User: The target is a DUF1330 domain-containing protein from Nostocaceae: MLIMLYYKLVGHTPVAVNSLLEWQDYLHSVQDSGQHLVAETIVGEAKVSTNFSGFDLTFGDPPLLFETMVLGGPHHGRMQRYSTWEQARFGHDRTVIEVMTTSPPDE

The starting nanobody, numbered sequentially like the target, is: EVQLVESGGGVVQPGGSLRLSCVASRIILFLGSVAWYRQTPGNQRDWLATINLFGNTYYADSVKGRFTVSRDNAKNTVYLQMNSLRPEDTALYYCRDFDLSYWGQGTLVTVSS

Structure prediction before any mutation:
Amino acid sequence: MLIMLYYKLVGHTPVAVNSLLEWQDYLHSVQDSGQHLVAETIVGEAKVSTNFSGFDLTFGDPPLLFETMVLGGPHHGRMQRYSTWEQARFGHDRTVIEVMTTSPPDE
Amino acid sequence: EVQLVESGGGVVQPGGSLRLSCVASRIILFLGSVAWYRQTPGNQRDWLATINLFGNTYYADSVKGRFTVSRDNAKNTVYLQMNSLRPEDTALYYCRDFDLSYWGQGTLVTVSS
């Protein structure tokens, strides 16, 4: 039985990959290109980084293949996931605004 | 389920170097984004560095230029190279994958003359 675990990005659209070798070649090919990077924003001492993740271990429908991470500052460790590039772009901008307004979102 | 194990800590003199390892359990197919933290008694864990699946790295200002995070995906391992160590770097060091919610036992680094 084939399990759809691995994805590559064609333009901004995730596409399932059935071969581990093809997926590893893809990861290598994009490492230096920045094609996996949706957005990155510095807010004070924090960095908000949104990337294509390349896999979804939850086997979701739709799969969660993009992620925003907050690194440093009072919101460090905040993470959000999305299924599409457009959702990720919007979520990135929302996260930047939330980091700028100073209250941590958890609690 | 045990997922990540830290190792490579030890006792070193100021100015010395150590390389820490963060090794995934064999049931983990690959690591996503992995971060290093350290903790001293009575304090919260401090974030030090993060590396994502694609090799992008991010550092806290306190260790930028001295610490380097790297990964070897074939070995399912992330490393922290620590150079120019100082007594204030003495701490228990942890790694954590962003998808996993547990903390390991950590690996102790002592910087002492």

Model: Every structure and binding effect described here is computed, not measured.

User: The first trial mutates the binder with Ser33→Asn/Asn52→Gln/Gly55→Asn/Asp99→His. Ser33 hydrogen-bonds to target Glu67 and touches Met69, Asn52 grazes target Asn51, Gly55 has no steady partner, and Asp99 forms a salt bridge with target Arg81. What happens?

Model: It ranks about level with the start, which remains the reference, the best design so far. Asn33 and His99 hydrogen-bond to target Glu67, and Gln52 to target Ser49 and Asn51. These bonds may simply offset the lost salt bridge.

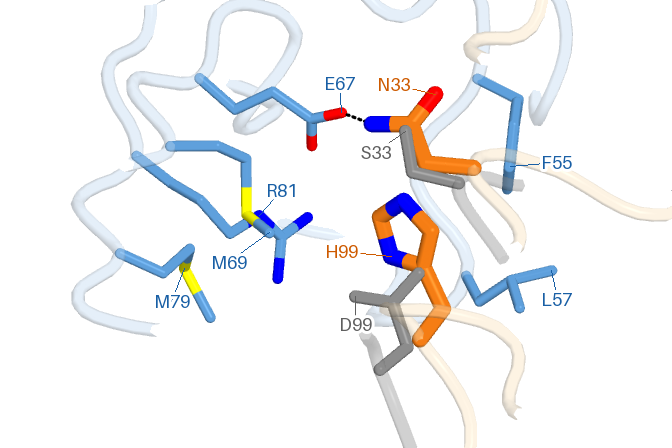
Asp99→His and Ser33→Asn near target Phe55, Glu67 and Arg81, with old side chains gray, new ones orange and target residues blue. In every panel, a dashed line is a polar contact in that particular model; a bond that most other predictions lack is treated as absent in the text.

User: What about Gly32→Tyr/Leu53→Met/Gly55→Ala? Gly32 brushes target Phe55, Leu53 in CDR2 rests against target Trp23, Leu27 and Phe55, and Gly55 is free.

Model: The design is far less likely to bind, by the model, and has no reliable placement. All three mutations add bulk or length, so crowding is plausible, but none can be singled out.

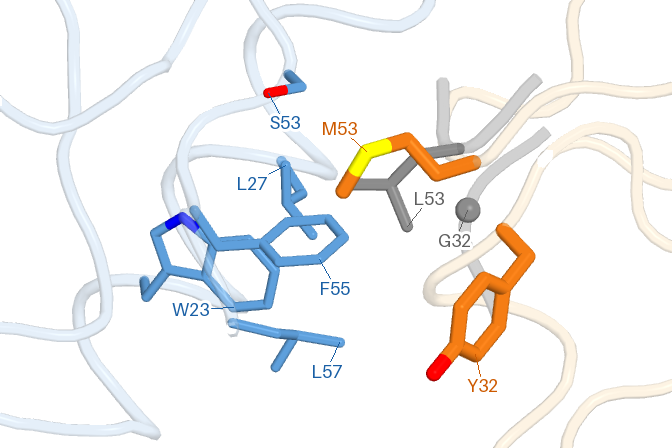
Leu53→Met and Gly32→Tyr with target Trp23, Leu27 and Phe55.

User: And Leu29→Trp in CDR1, where leucine only skims target Leu5 and Tyr6?

Model: The ranking is essentially unchanged, and the reference stays. Trp29 reaches target Leu57, but binder Phe30 loses target Tyr6 and binder Phe98 loses target Leu71, apparently an even trade.

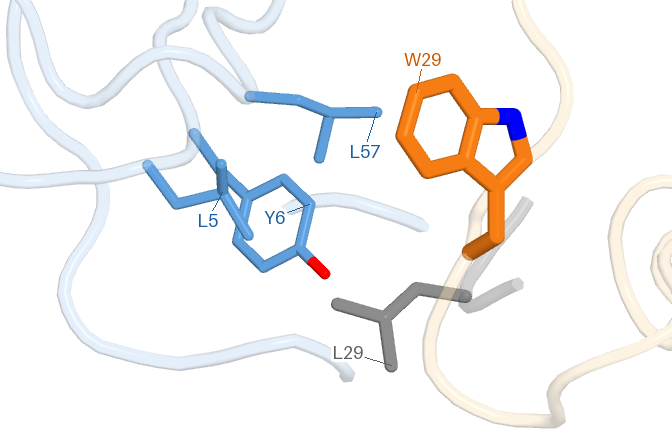
Leu29→Trp beside target Leu5, Tyr6 and Leu57.

User: Next is Phe30→Val/Ser33→Val/Phe54→Gln/Gly55→Ser. Phe30 contacts target Tyr6, Trp23 and Phe55, Ser33 bonds to target Glu67, and Phe54 lies against target Leu27, Val30, His36 and Phe52.

Model: This is predicted to impair binding severely, leaving no dependable complex. Removing two aromatic rings and a hydrogen-bonding hydroxyl together probably strips away too much of the interface.

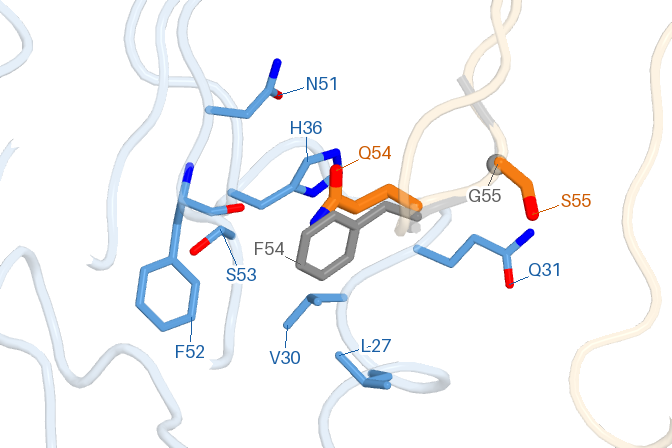
Phe54→Gln and Gly55→Ser, overlaid on the earlier pose, near target Leu27, Val30 and His36.

User: How does Leu53→Phe fare alone, at the contact with target Trp23, Leu27 and Phe55?

Model: It ranks far lower, and the model cannot place the binder with confidence. Both side chains are hydrophobic, so shape is the likely problem: a rigid ring may not fit against the target helix here.

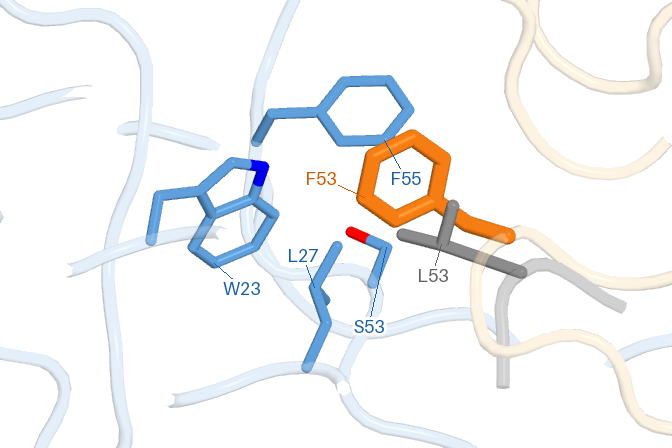
Leu53→Phe among target Trp23, Leu27, Ser53 and Phe55.

User: What of Phe54→Tyr/Asn56→Thr/Asp99→Asn? Phe54 touches target Leu27, Val30, His36 and Phe52, Asn56 hydrogen-bonds to target His36, and Asp99 pairs with target Arg81.

Model: The modelled interface improves greatly, and this becomes the reference. Tyr54 sits against target Leu27, Val30, Gln31 and His36 and hydrogen-bonds to the backbone of target Phe52. Thr56 has no steady contact, while Asn99 trades the salt bridge for target Phe55. Binder Phe30 also gains target Leu20, and binder Leu53 gains target Ser53. A hydroxyl anchoring an already packed ring is an appealing explanation, though the three mutations share the credit.

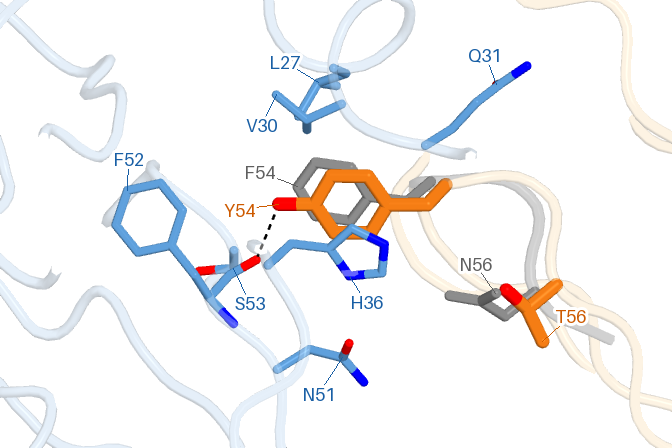
Phe54→Tyr and Asn56→Thr with target Leu27, Gln31, His36 and Phe52.

User: From there, what does Asn52→Thr/Leu53→Asn/Tyr54→Glu do? Asn52 grazes target Asn51 and Met69, while Leu53 and Tyr54 cover the target helix around Leu27.

Model: By the model, binding becomes much less likely, and no trustworthy pose emerges. An amide and a carboxylate are probably poor partners for this largely nonpolar surface.

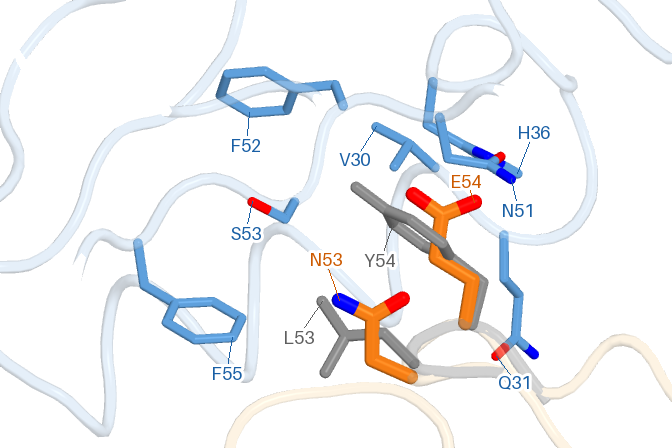
Tyr54→Glu and Leu53→Asn, overlaid on the earlier pose, near target Val30, His36 and Phe55.

User: Consider Leu29→Ile/Phe30→Ile/Tyr54→Phe/Phe98→Met. Leu29 skims target Tyr6 and Leu20, and Phe30 contacts both, plus target Trp23 and Phe55. Tyr54 has its backbone bond, and Phe98 in CDR3 covers target Met69, Leu71 and Met79.

Model: It ranks lower than the reference. Ile29 has no steady partner, Ile30 keeps only target Trp23 and Phe55, Phe54 packs without the bond, and Met98 keeps only target Met79. Binder Tyr58 also loses its bond to target Glu40. These losses seem to outweigh new hydrogen bonds from binder Ser33 and Thr56.

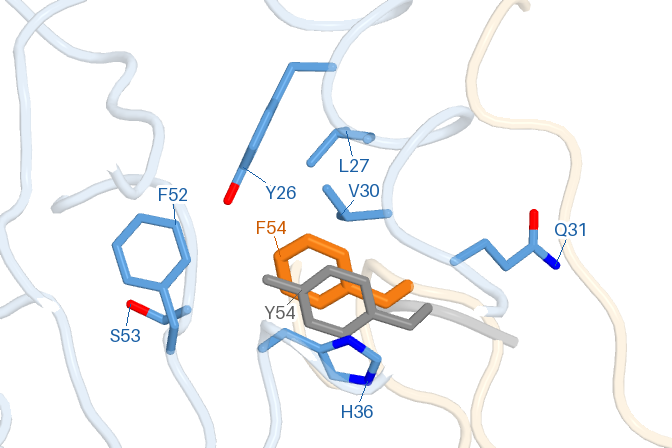
Tyr54→Phe beside target Tyr26, Leu27, His36 and Phe52.

User: And Phe30→Tyr, on the ring that meets target Tyr6, Leu20, Trp23 and Phe55?

Model: The modelled interface deteriorates. Tyr30 keeps the first three partners, but both it and binder Asn99 lose target Phe55. The hydroxyl may shift the ring within a cluster that prefers a nonpolar side chain.

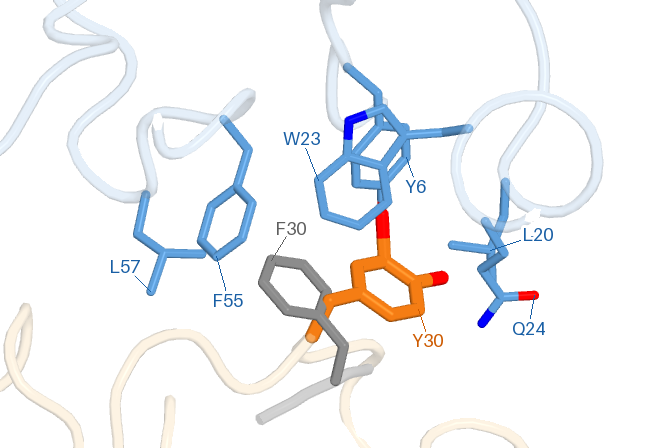
Phe30→Tyr with target Tyr6, Leu20, Trp23 and Phe55.

User: Tyr54→Arg replaces the ring lying on target Leu27, Val30, Gln31 and His36. What follows?

Model: It is predicted to impair binding sharply, with no credible docking. Arginine can donate hydrogen bonds, but its flexible, charged side chain presumably cannot reproduce the ring's packing.

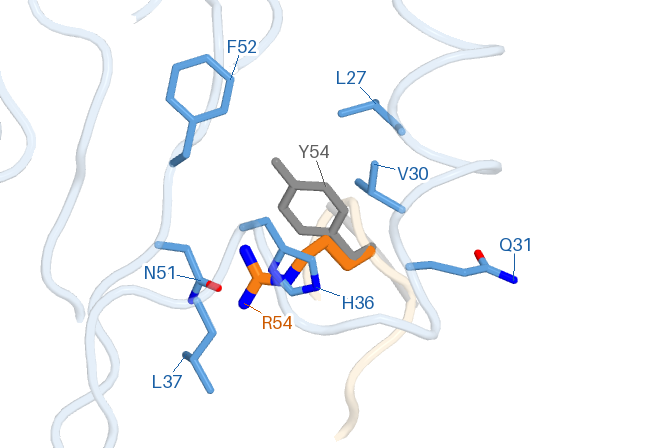
Tyr54→Arg, overlaid on the earlier pose, near target Leu27, Val30 and His36.

User: What about Asn52→Phe/Leu53→Lys/Tyr58→Lys? Asn52 makes only glancing contacts, and Leu53 meets target Trp23, Leu27, Ser53 and Phe55. Tyr58 hydrogen-bonds to target Glu40 and Ser49 and leans on Lys47 and Leu71.

Model: The design ranks far lower, and its position on the target is uncertain. Burying a charge at binder position 53, losing Tyr58's bonds and adding bulk at position 52 could each contribute.

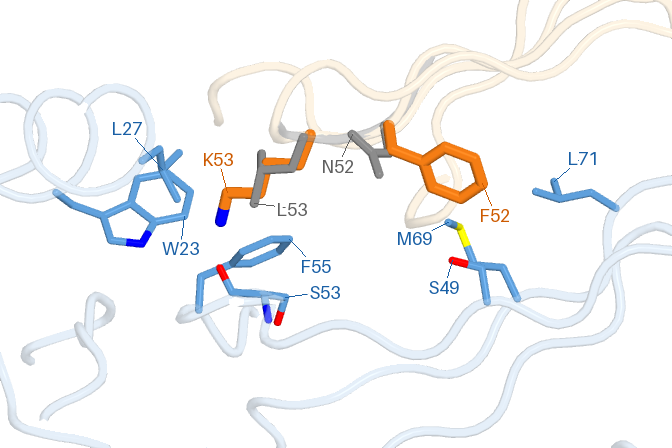
Leu53→Lys and Asn52→Phe, overlaid on the earlier pose, near target Trp23, Phe55 and Met69.

User: Next comes Thr50→Ile/Leu53→Pro/Tyr58→Trp/Phe98→Met. Thr50, Tyr58 and Phe98 all touch target Leu71, and Leu53 lies against the target helix.

Model: The modelled interface deteriorates badly. Ile50 and Trp58 still reach target Leu71, but Trp58 lacks tyrosine's two hydrogen bonds, and Pro53 and Met98 hardly meet the target. Binder Tyr37 also loses its bond to target His76. Proline may distort CDR2, although its effect is not isolated.

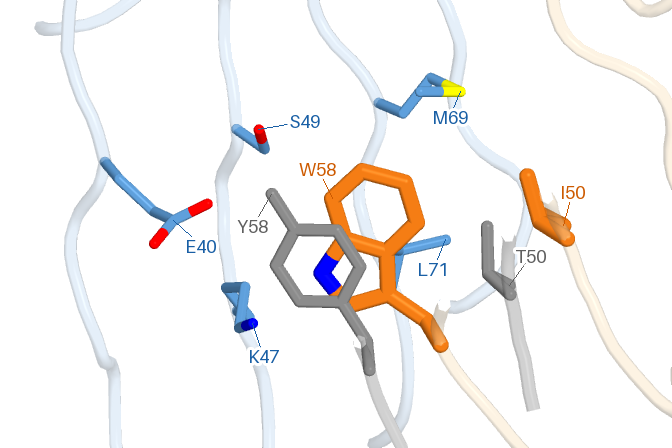
Tyr58→Trp and Thr50→Ile with target Glu40, Lys47, Ser49 and Leu71.

User: How about Ser33→Asn/Tyr54→Phe/Phe98→Met/Asn99→Tyr? Ser33 and Phe98 share target Met69, Tyr54 bonds to target Phe52, and Asn99 touches target Phe55.

Model: This variant is much less likely to bind, by the model. Asn33 and Tyr99 both hydrogen-bond to target Glu67, and Tyr99 contacts target Phe55 and Leu57. However, Phe54 lacks the backbone bond and Met98 only grazes target Met79. Those losses may matter, but the contacts do not fully explain so large a drop.

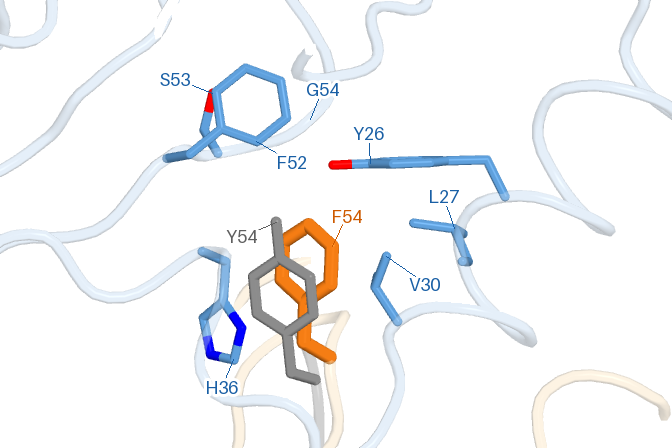
Tyr54→Phe near target Leu27, Val30, Phe52 and Ser53.

User: And Leu29→Met/Tyr54→His/Tyr58→Arg? Leu29 brushes target Tyr6 and Leu20, Tyr54 bonds to target Phe52, and Tyr58 to target Glu40 and Ser49.

Model: It ranks far below the reference, without a convincing bound arrangement. Replacing both tyrosines probably disrupts two sites that combine packing with hydrogen bonding.

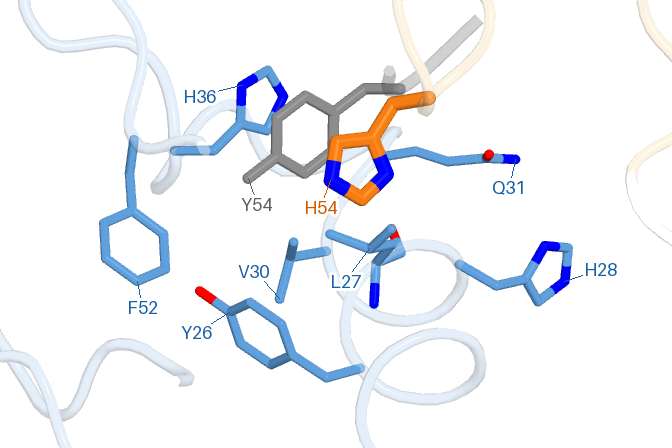
Tyr54→His, overlaid on the earlier pose, near target Leu27, Gln31 and His36.

User: What does Thr50→Arg do, where threonine in CDR2 rests on target Leu71?

Model: The mutation is predicted to impair binding greatly, and the model settles on no clear complex. A long, charged side chain probably has too little room beside a leucine already surrounded by binder Trp47, Tyr58 and Phe98.

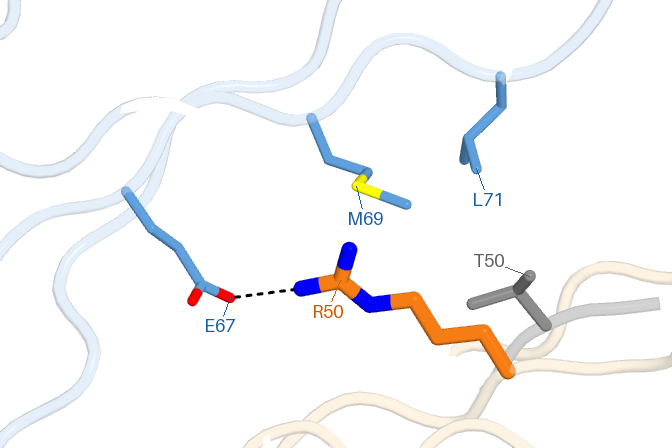
Thr50→Arg with target Glu67, Met69 and Leu71.

User: Take Leu29→Pro/Leu53→Ile/Tyr54→Phe/Asn99→Tyr. Leu29 skims target Tyr6 and Leu20, Leu53 and Tyr54 share target Leu27, and Asn99 touches target Phe55.

Model: It ranks lower. Pro29 grazes target Tyr6, Ile53 loses target Ser53, and Phe54 lacks the backbone bond. Tyr99 spreads over target Phe55, Glu67, Met79 and Arg81, but binder Tyr58 loses its bond to target Glu40. The extra CDR3 contact apparently cannot cover the losses elsewhere.

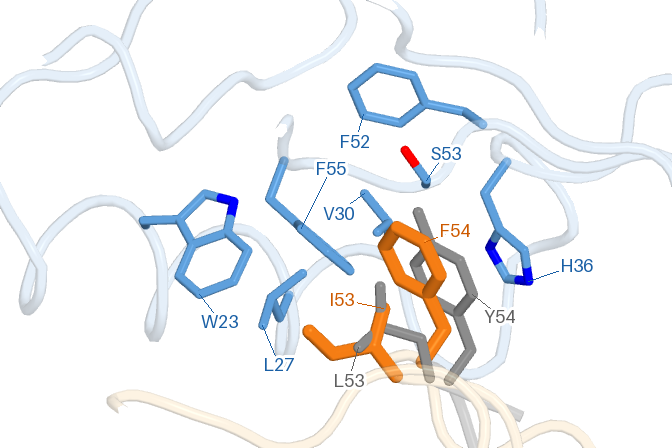
Tyr54→Phe and Leu53→Ile near target Trp23, Leu27, His36 and Phe52.

User: What about Leu53→Ile by itself, where leucine contacts target Trp23, Leu27, Ser53 and Phe55?

Model: The design is less likely to bind, by the model. Ile53 and binder Asn99 both lose target Phe55, and binder Phe30 loses target Leu20. Branching closer to the backbone may alter how the binder seats in this context.

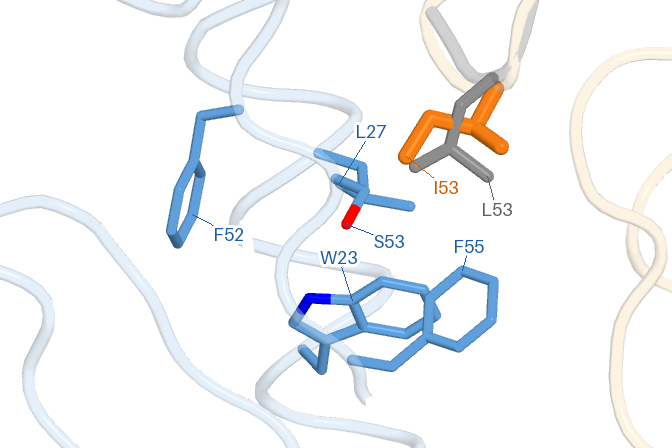
Leu53→Ile among target Trp23, Leu27, Ser53 and Phe55.

User: And Leu100→Arg, at a CDR3 position with no steady target contact?

Model: It is predicted to improve binding and becomes the reference. Arg100 only brushes target Leu57, but binder Asn99 gains a hydrogen bond to target Glu67, and binder Tyr58 adds packing against target Glu40. The benefit may be indirect, through the loop's position, since arginine's own contact explains little.

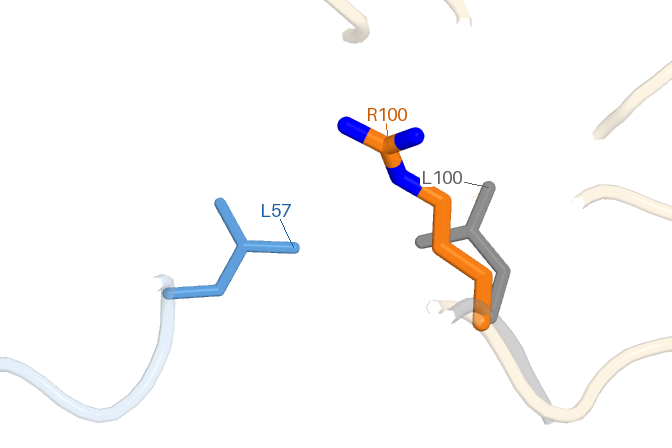
Leu100→Arg beside target Leu57.

User: What happens with Ser33→Asn/Leu53→Ile/Phe98→Met/Ser101→Asp? Ser33 touches target Met69, Leu53 meets target Trp23, Leu27, Ser53 and Phe55, Phe98 covers target Met69, Leu71 and Met79, and Ser101 has no steady partner.

Model: It ranks higher and is the new reference. Asn33 keeps target Met69 and hydrogen-bonds to Glu67. Ile53 retains only target Leu27 and Ser53, Met98 retains target Met69 and Met79, and Asp101 makes no lasting contact. The added bond may help, but with packing reduced, the contacts do not fully explain the gain. Ile53 ranks lower when tried alone, so its neighbours may offset or alter its cost.

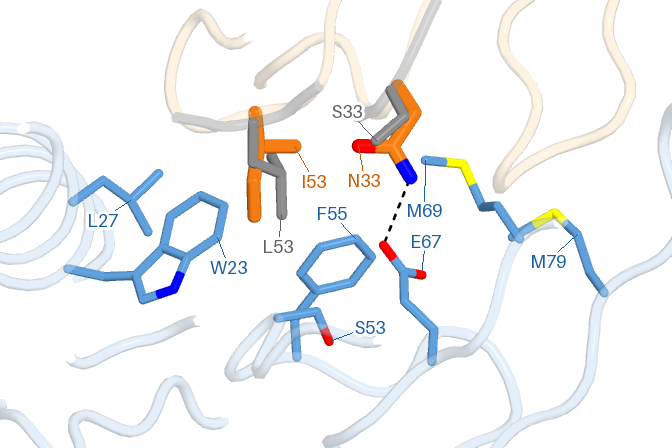
Leu53→Ile and Ser33→Asn with target Leu27, Ser53, Glu67 and Met69.

User: Which design is best overall, and what does this target want?

Model: The best is that latest reference: EVQLVESGGGVVQPGGSLRLSCVASRIILFLGNVAWYRQTPGNQRDWLATINIYGTTYYADSVKGRFTVSRDNAKNTVYLQMNSLRPEDTALYYCRDMNRDYWGQGTLVTVSS

It carries Ser33→Asn/Leu53→Ile/Phe54→Tyr/Asn56→Thr/Phe98→Met/Asp99→Asn/Leu100→Arg/Ser101→Asp, ranks far higher than the start, and has a confidently predicted interface.

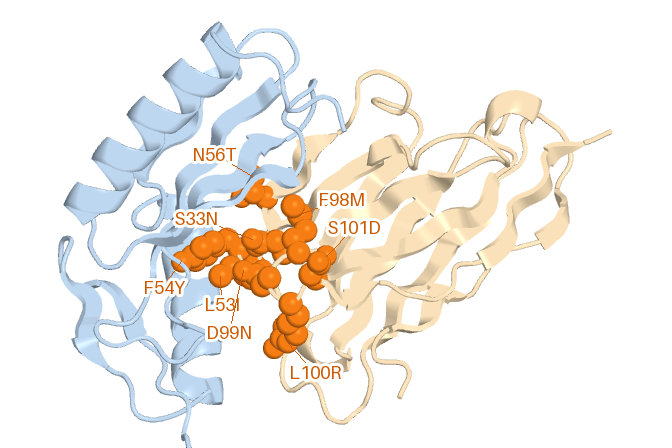
The whole final complex, with the target pale blue, the binder pale orange and side chains that differ from the start as orange spheres.

The predictions favor three aromatic anchors on the binder. Phe30 fits among target Tyr6, Leu20, Trp23 and Phe55. Tyr54 lies along the target helix and bonds to the backbone of target Phe52. Tyr58 bonds to target Glu40 and Ser49, though it is never mutated alone.

Around these, they favor leucine at binder position 53, or isoleucine in the final combination, and a compact Thr50 against target Leu71. Binder position 98 suits a hydrophobic side chain that reaches target Met69 and Met79, while Asn33 and Asn99 offer hydrogen bonds to target Glu67, and Arg100 helps from the edge. The binder's framework contributes too, with Tyr37 and Trp47 meeting target His76.

The clearest things to avoid in the binder are arginine at 50 or 54, phenylalanine at 53 and, less severely, tyrosine at 30. Polar residues or proline at 53 and replacements for Tyr58 also look unfavorable, though that evidence comes only from combined mutations.